Interviewer: The target is a GIY-YIG nuclease family protein from the Bacteroidota/Chlorobiota group.

Target sequence: MQKYFVYILQSDRGRHYIGQTSDLERRITEHNTPHNGFTGTTEKWEIQDYIEMPNRHEAMVLEHHLKKLKNWRKALKYLKELKMKK

Starting minibinder: SGEEISEEELRGLMRDVERYVEEGDYARAQRTLRRLLRLVEEAEQVSRLASMIGRLAARDPEFARAVDELFREYYNQ

All structures and binding outcomes here are computed predictions, not measurements.

The first trial is L37Q+G54D. Binder Leu37 rests against target His64 and makes a backbone hydrogen bond to Lys68, while binder Gly54 grazes target Asn55, His57 and Glu58. Do these edits damage the interface?

Designer: Yes, binding likely suffers badly. No reliable bound arrangement emerges, so the cause is uncertain, but an aspartate beside target Glu58 could be repelled.

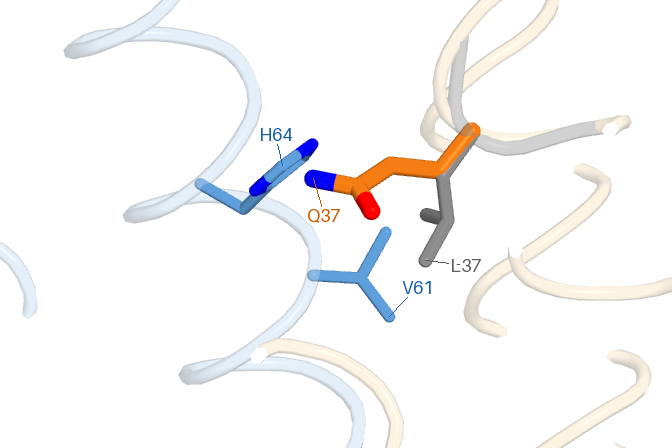
L37Q laid onto the earlier pose near target Val61 and His64, with the old side chain gray, the new one orange and target residues blue. Here and below, any dashes link polar atoms that lie close in one sampled model; the text follows the consensus of the predictions, so the two can differ.

Interviewer: How does A43V+A57L+D68G compare with the baseline, still the starting design? The alanines touch target Tyr78 and His57, respectively. Binder Asp68 forms a salt bridge with target Arg56 and a hydrogen bond with His57.

Designer: It probably underperforms by far, and the binder cannot be placed confidently. Glycine cannot supply that salt bridge, which may contribute.

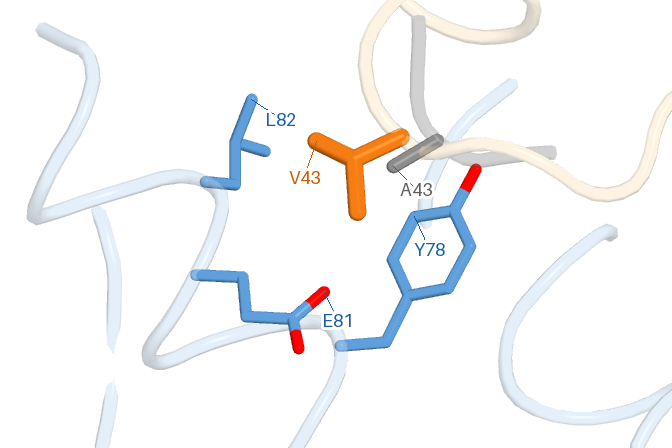
A43V beside target Tyr78, Glu81 and Leu82.

Interviewer: L37F+A50G+D68N revisits two positions and adds binder Ala50, which sits against target Glu58 and Val61. Is the binder less effective?

Designer: Yes, it is predicted to be much less effective. Phe37 meets target Val61 instead of His64, Gly50 makes little contact, and Asn68 keeps the hydrogen bond but loses the salt bridge. Lost packing and charge may both matter.

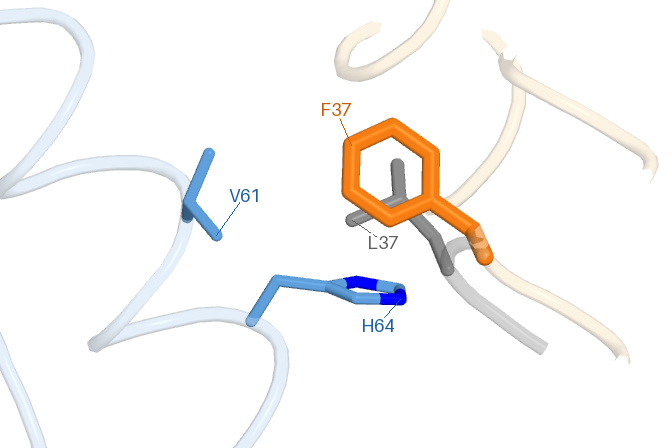
L37F beside target Val61 and His64.

Interviewer: Is R38E+A43Q+Y75K an improvement or a regression? Binder Arg38 has a backbone hydrogen bond to target Lys68, Ala43 touches target Tyr78, and Tyr75 lies against target His64, bonding to its backbone.

Designer: A predicted improvement, and the new baseline. Positions 38 and 75 lose most of their contact, but Gln43 reaches target Tyr78, Leu82 and Lys85, hydrogen-bonding to Lys85 and the Tyr78 backbone. That reach plausibly outweighs the losses, though no edit is isolated.

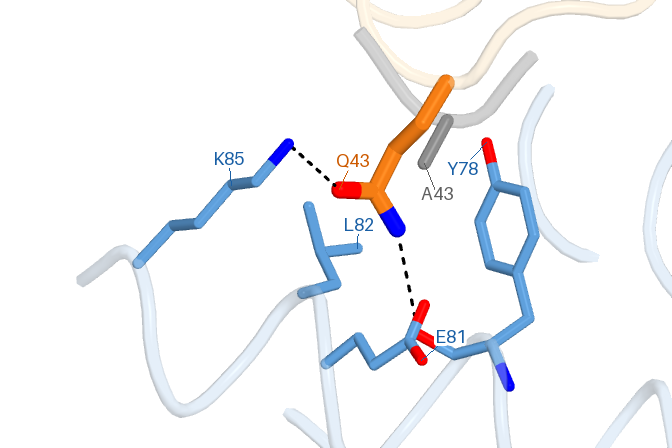
A43Q among target Tyr78, Glu81, Leu82 and Lys85.

Interviewer: Q43V+S51R+V67N replaces that glutamine, Ser51 at the edge of target Glu58, and Val67 against target His57. Would it gain or lose affinity?

Designer: It is likely to lose a great deal. Val43 still packs but forms no hydrogen bonds, while Arg51 and Asn67 only skim the target. Poorer contact at 43 or 67 may be responsible.

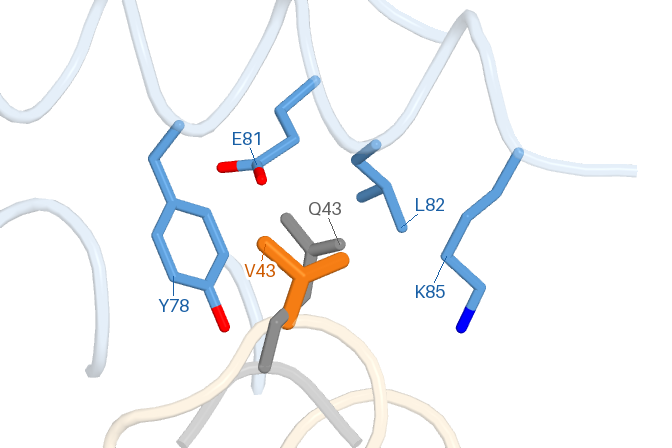
Q43V among target Tyr78, Glu81, Leu82 and Lys85.

Interviewer: Q43L+V67K+K75N changes the same glutamine and valine, plus Lys75, which brushes target Glu63. Does it harm the interface?

Designer: Yes, binding likely suffers severely, with no dependable pose. One possibility is that lysine fits poorly where valine met target His57.

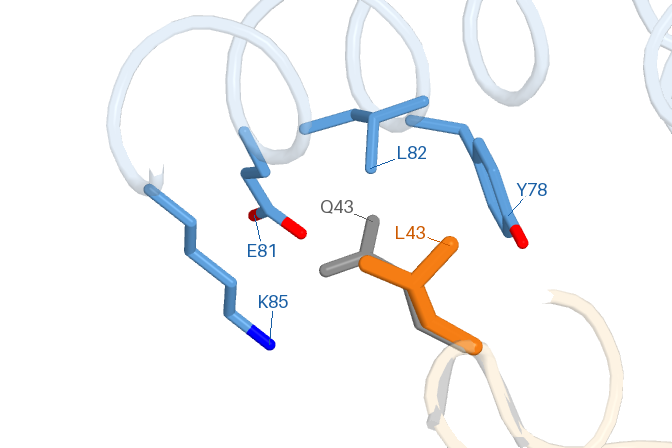
Q43L laid onto the earlier pose near target Tyr78, Glu81, Leu82 and Lys85.

Interviewer: Evaluate D68E+F71N+K75H. Besides the bridging aspartate and that lysine, it replaces binder Phe71, which spans target Met60, Val61 and His64.

Designer: It probably falls far below the baseline. The new contacts are uncertain, but small, polar asparagine seems a poor substitute for a ring covering a largely hydrophobic patch.

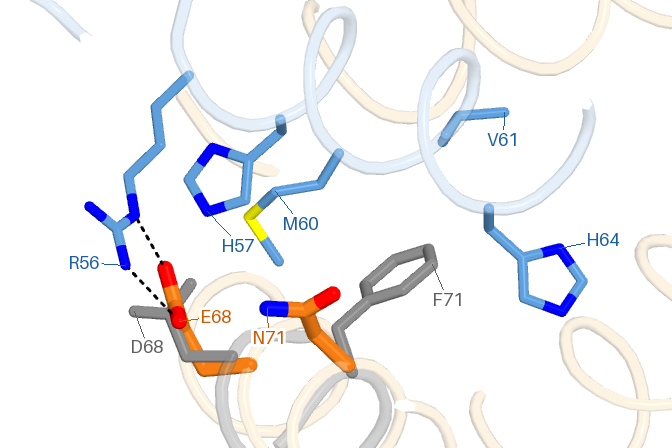
D68E+F71N with target Arg56, His57, Met60, Val61 and His64.

Interviewer: Does A50F+D68Q make the binder less effective? It alters the alanine against target Glu58 and Val61, and the partner of target Arg56.

Designer: Yes, far less effective in the prediction, which settles on no convincing complex. Phenylalanine may be too bulky there, and glutamine lacks the charge for a salt bridge.

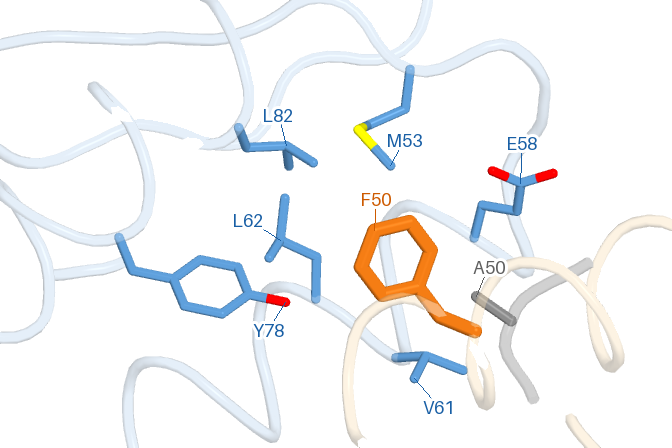
A50F with target Met53, Glu58, Val61, Leu62, Tyr78 and Leu82.

Interviewer: Is A64E+Y74L a step forward or back? Binder Ala64 hardly reaches target His57, and Tyr74 leans on target His64.

Designer: Neither; it is predicted to perform on par, so the baseline stays. Glu64 gains a salt bridge to target Arg56 and packs against His57, while Leu74 retains the tyrosine's partner. The contacts don't explain the lack of gain.

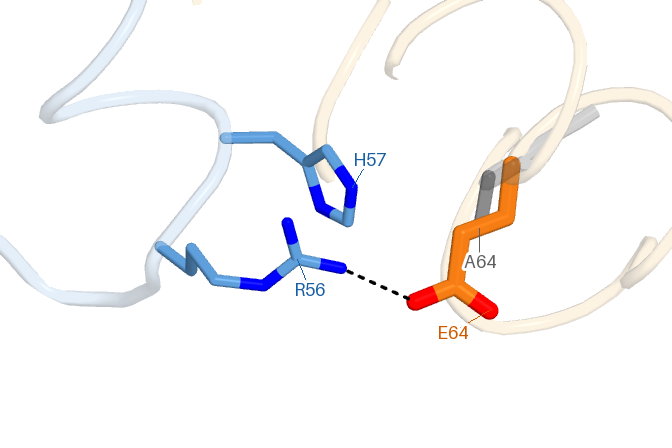
A64E beside target Arg56 and His57.

Interviewer: Assess the affinity of S51R+Y74W, which enlarges the serine near target Glu58 and the tyrosine on target His64.

Designer: It is likely to gain affinity, and becomes the baseline. Both residues keep similar contacts, and binder Leu37 loses its packing against target His64, so the reason is unclear.

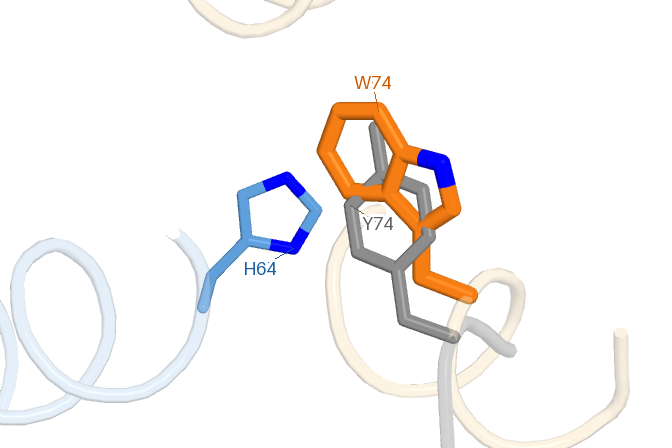
Y74W beside target His64.

Interviewer: G54A+A64E+W74L replaces that tryptophan on target His64, along with the glycine and alanine skimming target His57. Does it damage the interface?

Designer: No, it likely benefits binding, and all three edits carry forward. Glu64 bridges to target Arg56, Leu74 and Leu37 both meet target His64, and Ala54 touches only lightly. Binder Val67 and Asp68 lose contacts with target His57. This design differs from the earlier A64E+Y74L variant only by Arg51 and Ala54, suggesting that one or both help.

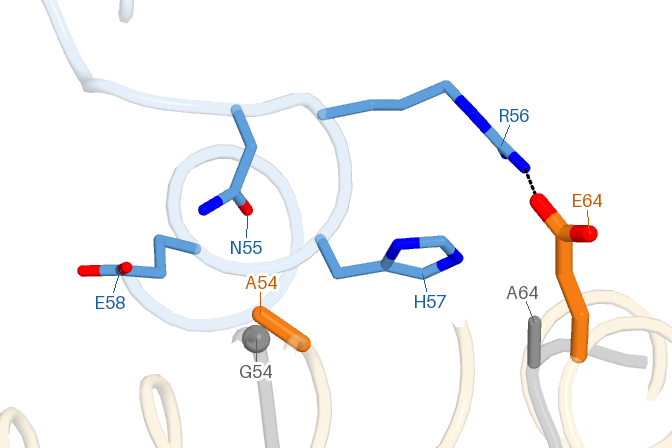
G54A+A64E with target Asn55, Arg56, His57 and Glu58.

Interviewer: How does E64N+L74E measure up? It replaces the new partner of target Arg56 and a leucine on target His64.

Designer: It probably underperforms the baseline. Asn64 hydrogen-bonds to target Arg56 and His57, and Glu74 still meets target His64. Losing the charge pair, or putting a charge at a packing position, could explain it.

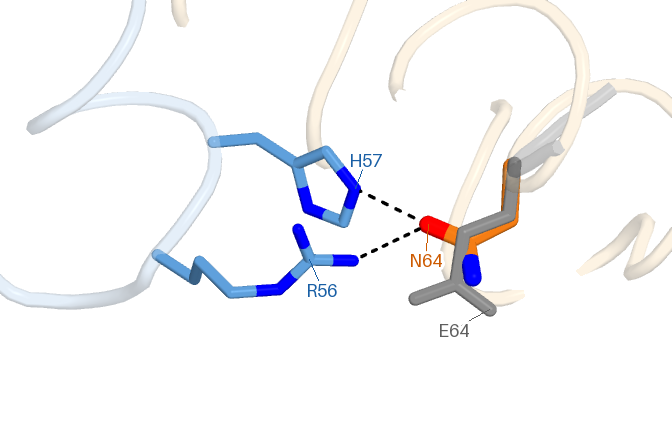
E64N beside target Arg56 and His57.

Interviewer: Is R51A+A54G+K75D less effective? Binder Arg51 and Ala54 lie near target Glu58, and Lys75 near target Glu63 and Lys67, all in light contact.

Designer: Yes, it is expected to be less effective. Ala51 and Gly54 remain marginal, and Asp75 has no stable contact. Perhaps target Glu63 repels the aspartate, or glycine destabilizes the binder's third helix.

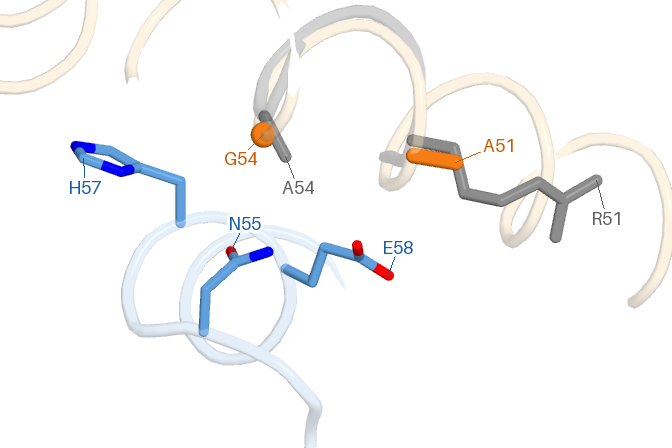
R51A+A54G near target Asn55, His57 and Glu58.

Interviewer: Is E38Y+I53V an improvement or a regression? Binder Glu38 now has a backbone hydrogen bond to target Lys68, and Ile53 rests on target His57.

Designer: Neither, by prediction, and it isn't kept. Val53 makes less contact, while Tyr38 preserves the bond, presumably because backbone bonding depends little on the side chain.

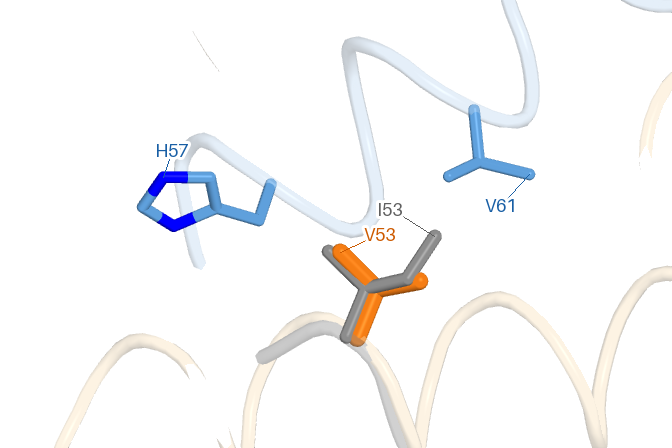
I53V beside target His57 and Val61.

Interviewer: Would L10F+Q43M gain or lose affinity? Binder Leu10 has no lasting target contact. Gln43 lies against target Tyr78, Glu81 and Leu82, bonding to the Tyr78 backbone.

Designer: It is likely to gain, and becomes the baseline. Met43 gives up the hydrogen bond but packs against all three residues and target Lys85. A long, flexible, nonpolar chain may suit this patch, although Phe10, still off the interface, could contribute indirectly.

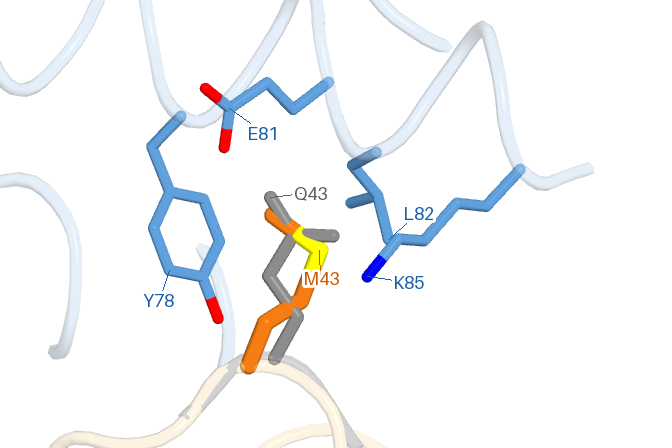
Q43M among target Tyr78, Glu81, Leu82 and Lys85.

Interviewer: Does L39I+E44K+V67I hurt the interface? Binder Leu39 brushes target Lys68, Glu44 has no regular partner, and Val67 now only grazes target His57 and Met60.

Designer: No, binding likely holds, and the baseline is unchanged. The replacements stay just as peripheral, which may explain the tolerance, though binder Ile53 loses its packing against target His57.

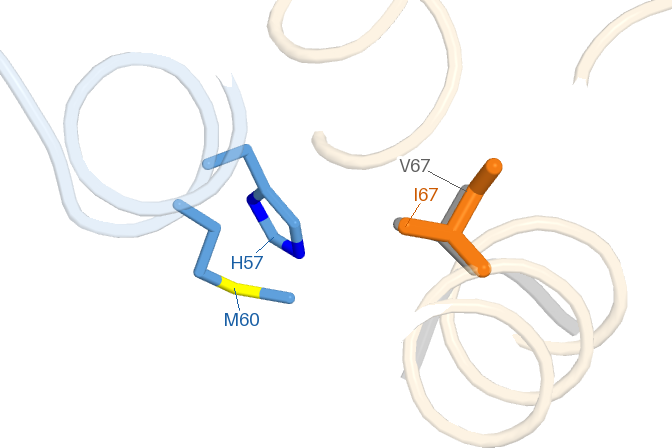
V67I near target His57 and Met60.

Interviewer: Evaluate A50H+D68T+F71H. The alanine and phenylalanine both touch target Val61, and the aspartate pairs with target Arg56.

Designer: It probably trails the baseline by a wide margin, with no trustworthy pose. Crowding at 50, lost charge at 68 and a more polar ring at 71 are all plausible causes.

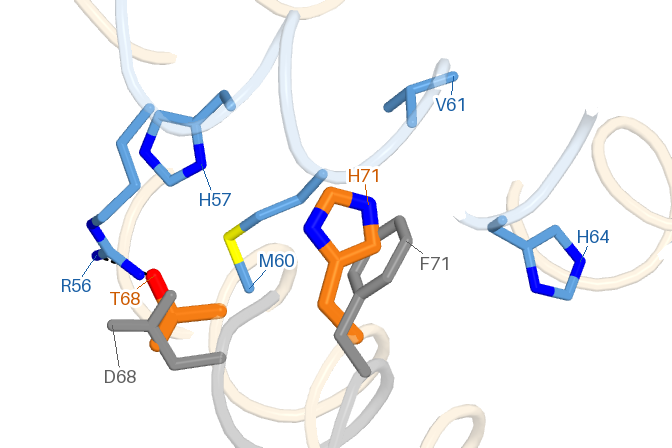
D68T+F71H with target Arg56, His57, Met60, Val61 and His64.

Interviewer: Does L37V+F71I leave the binder less effective? Both old residues touch target His64, and the phenylalanine also covers Met60 and Val61.

Designer: Yes, predicted binding is far weaker. Val37 keeps the leucine's contacts, but Ile71 reaches only target Met60. That points toward the missing ring, without ruling out the valine.

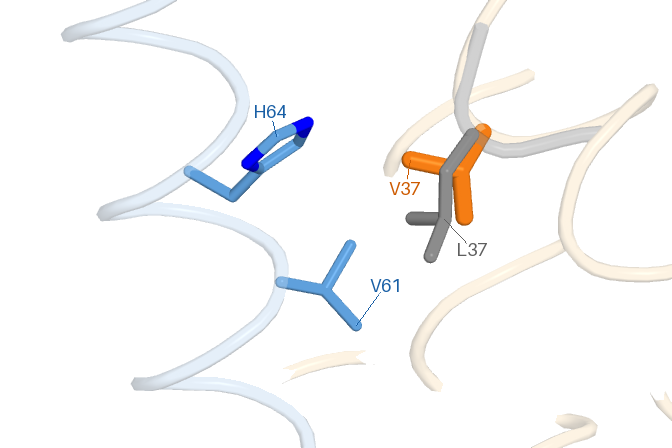
L37V beside target Val61 and His64.

Interviewer: Which design is best overall?

Designer: The one carrying L10F+R38E+A43M+S51R+G54A+A64E+Y74L+Y75K. It is predicted to bind far better than the start, with a confidently modelled interface.

Final sequence: SGEEISEEEFRGLMRDVERYVEEGDYARAQRTLRRLLELVEEMEQVSRLARMIARLAARDPEFERAVDELFRELKNQ

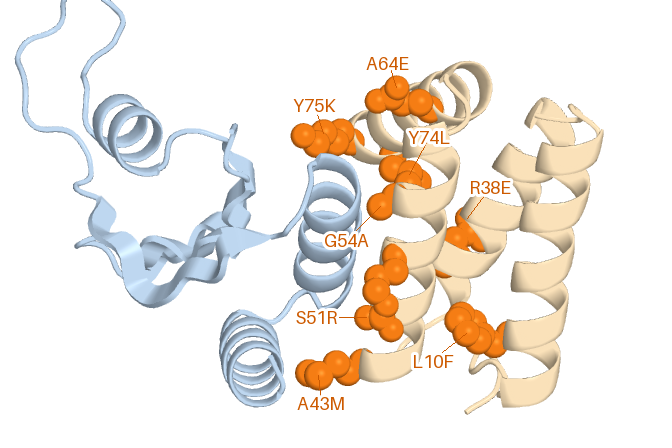
The final complex, with the target pale blue, the binder pale orange and side chains that differ from the start as orange spheres.

Interviewer: What does this target want from a binder?

Designer: The edits come in groups, so each preference is an inference. The predictions favor Phe71 across target Met60, Val61 and His64, Leu37 against target His64, and a small Ala50 against target Glu58 and Val61. They favor acidic Asp68 and Glu64 around target Arg56, and a long side chain at 43, methionine or glutamine, along target Tyr78 and Leu82. Binder position 74 accepts leucine or an aromatic ring. In the final model, binder Lys75 pairs with target Glu63, while positions 37, 38 and 40 hold target Lys68 through backbone hydrogen bonds.

The predictions argue against replacing binder Leu37, Ala50, Asp68 or Phe71, since every variant that does so fares far worse. More tentatively, they disfavor polar residues at binder position 67 and acidic ones at 74 or 75.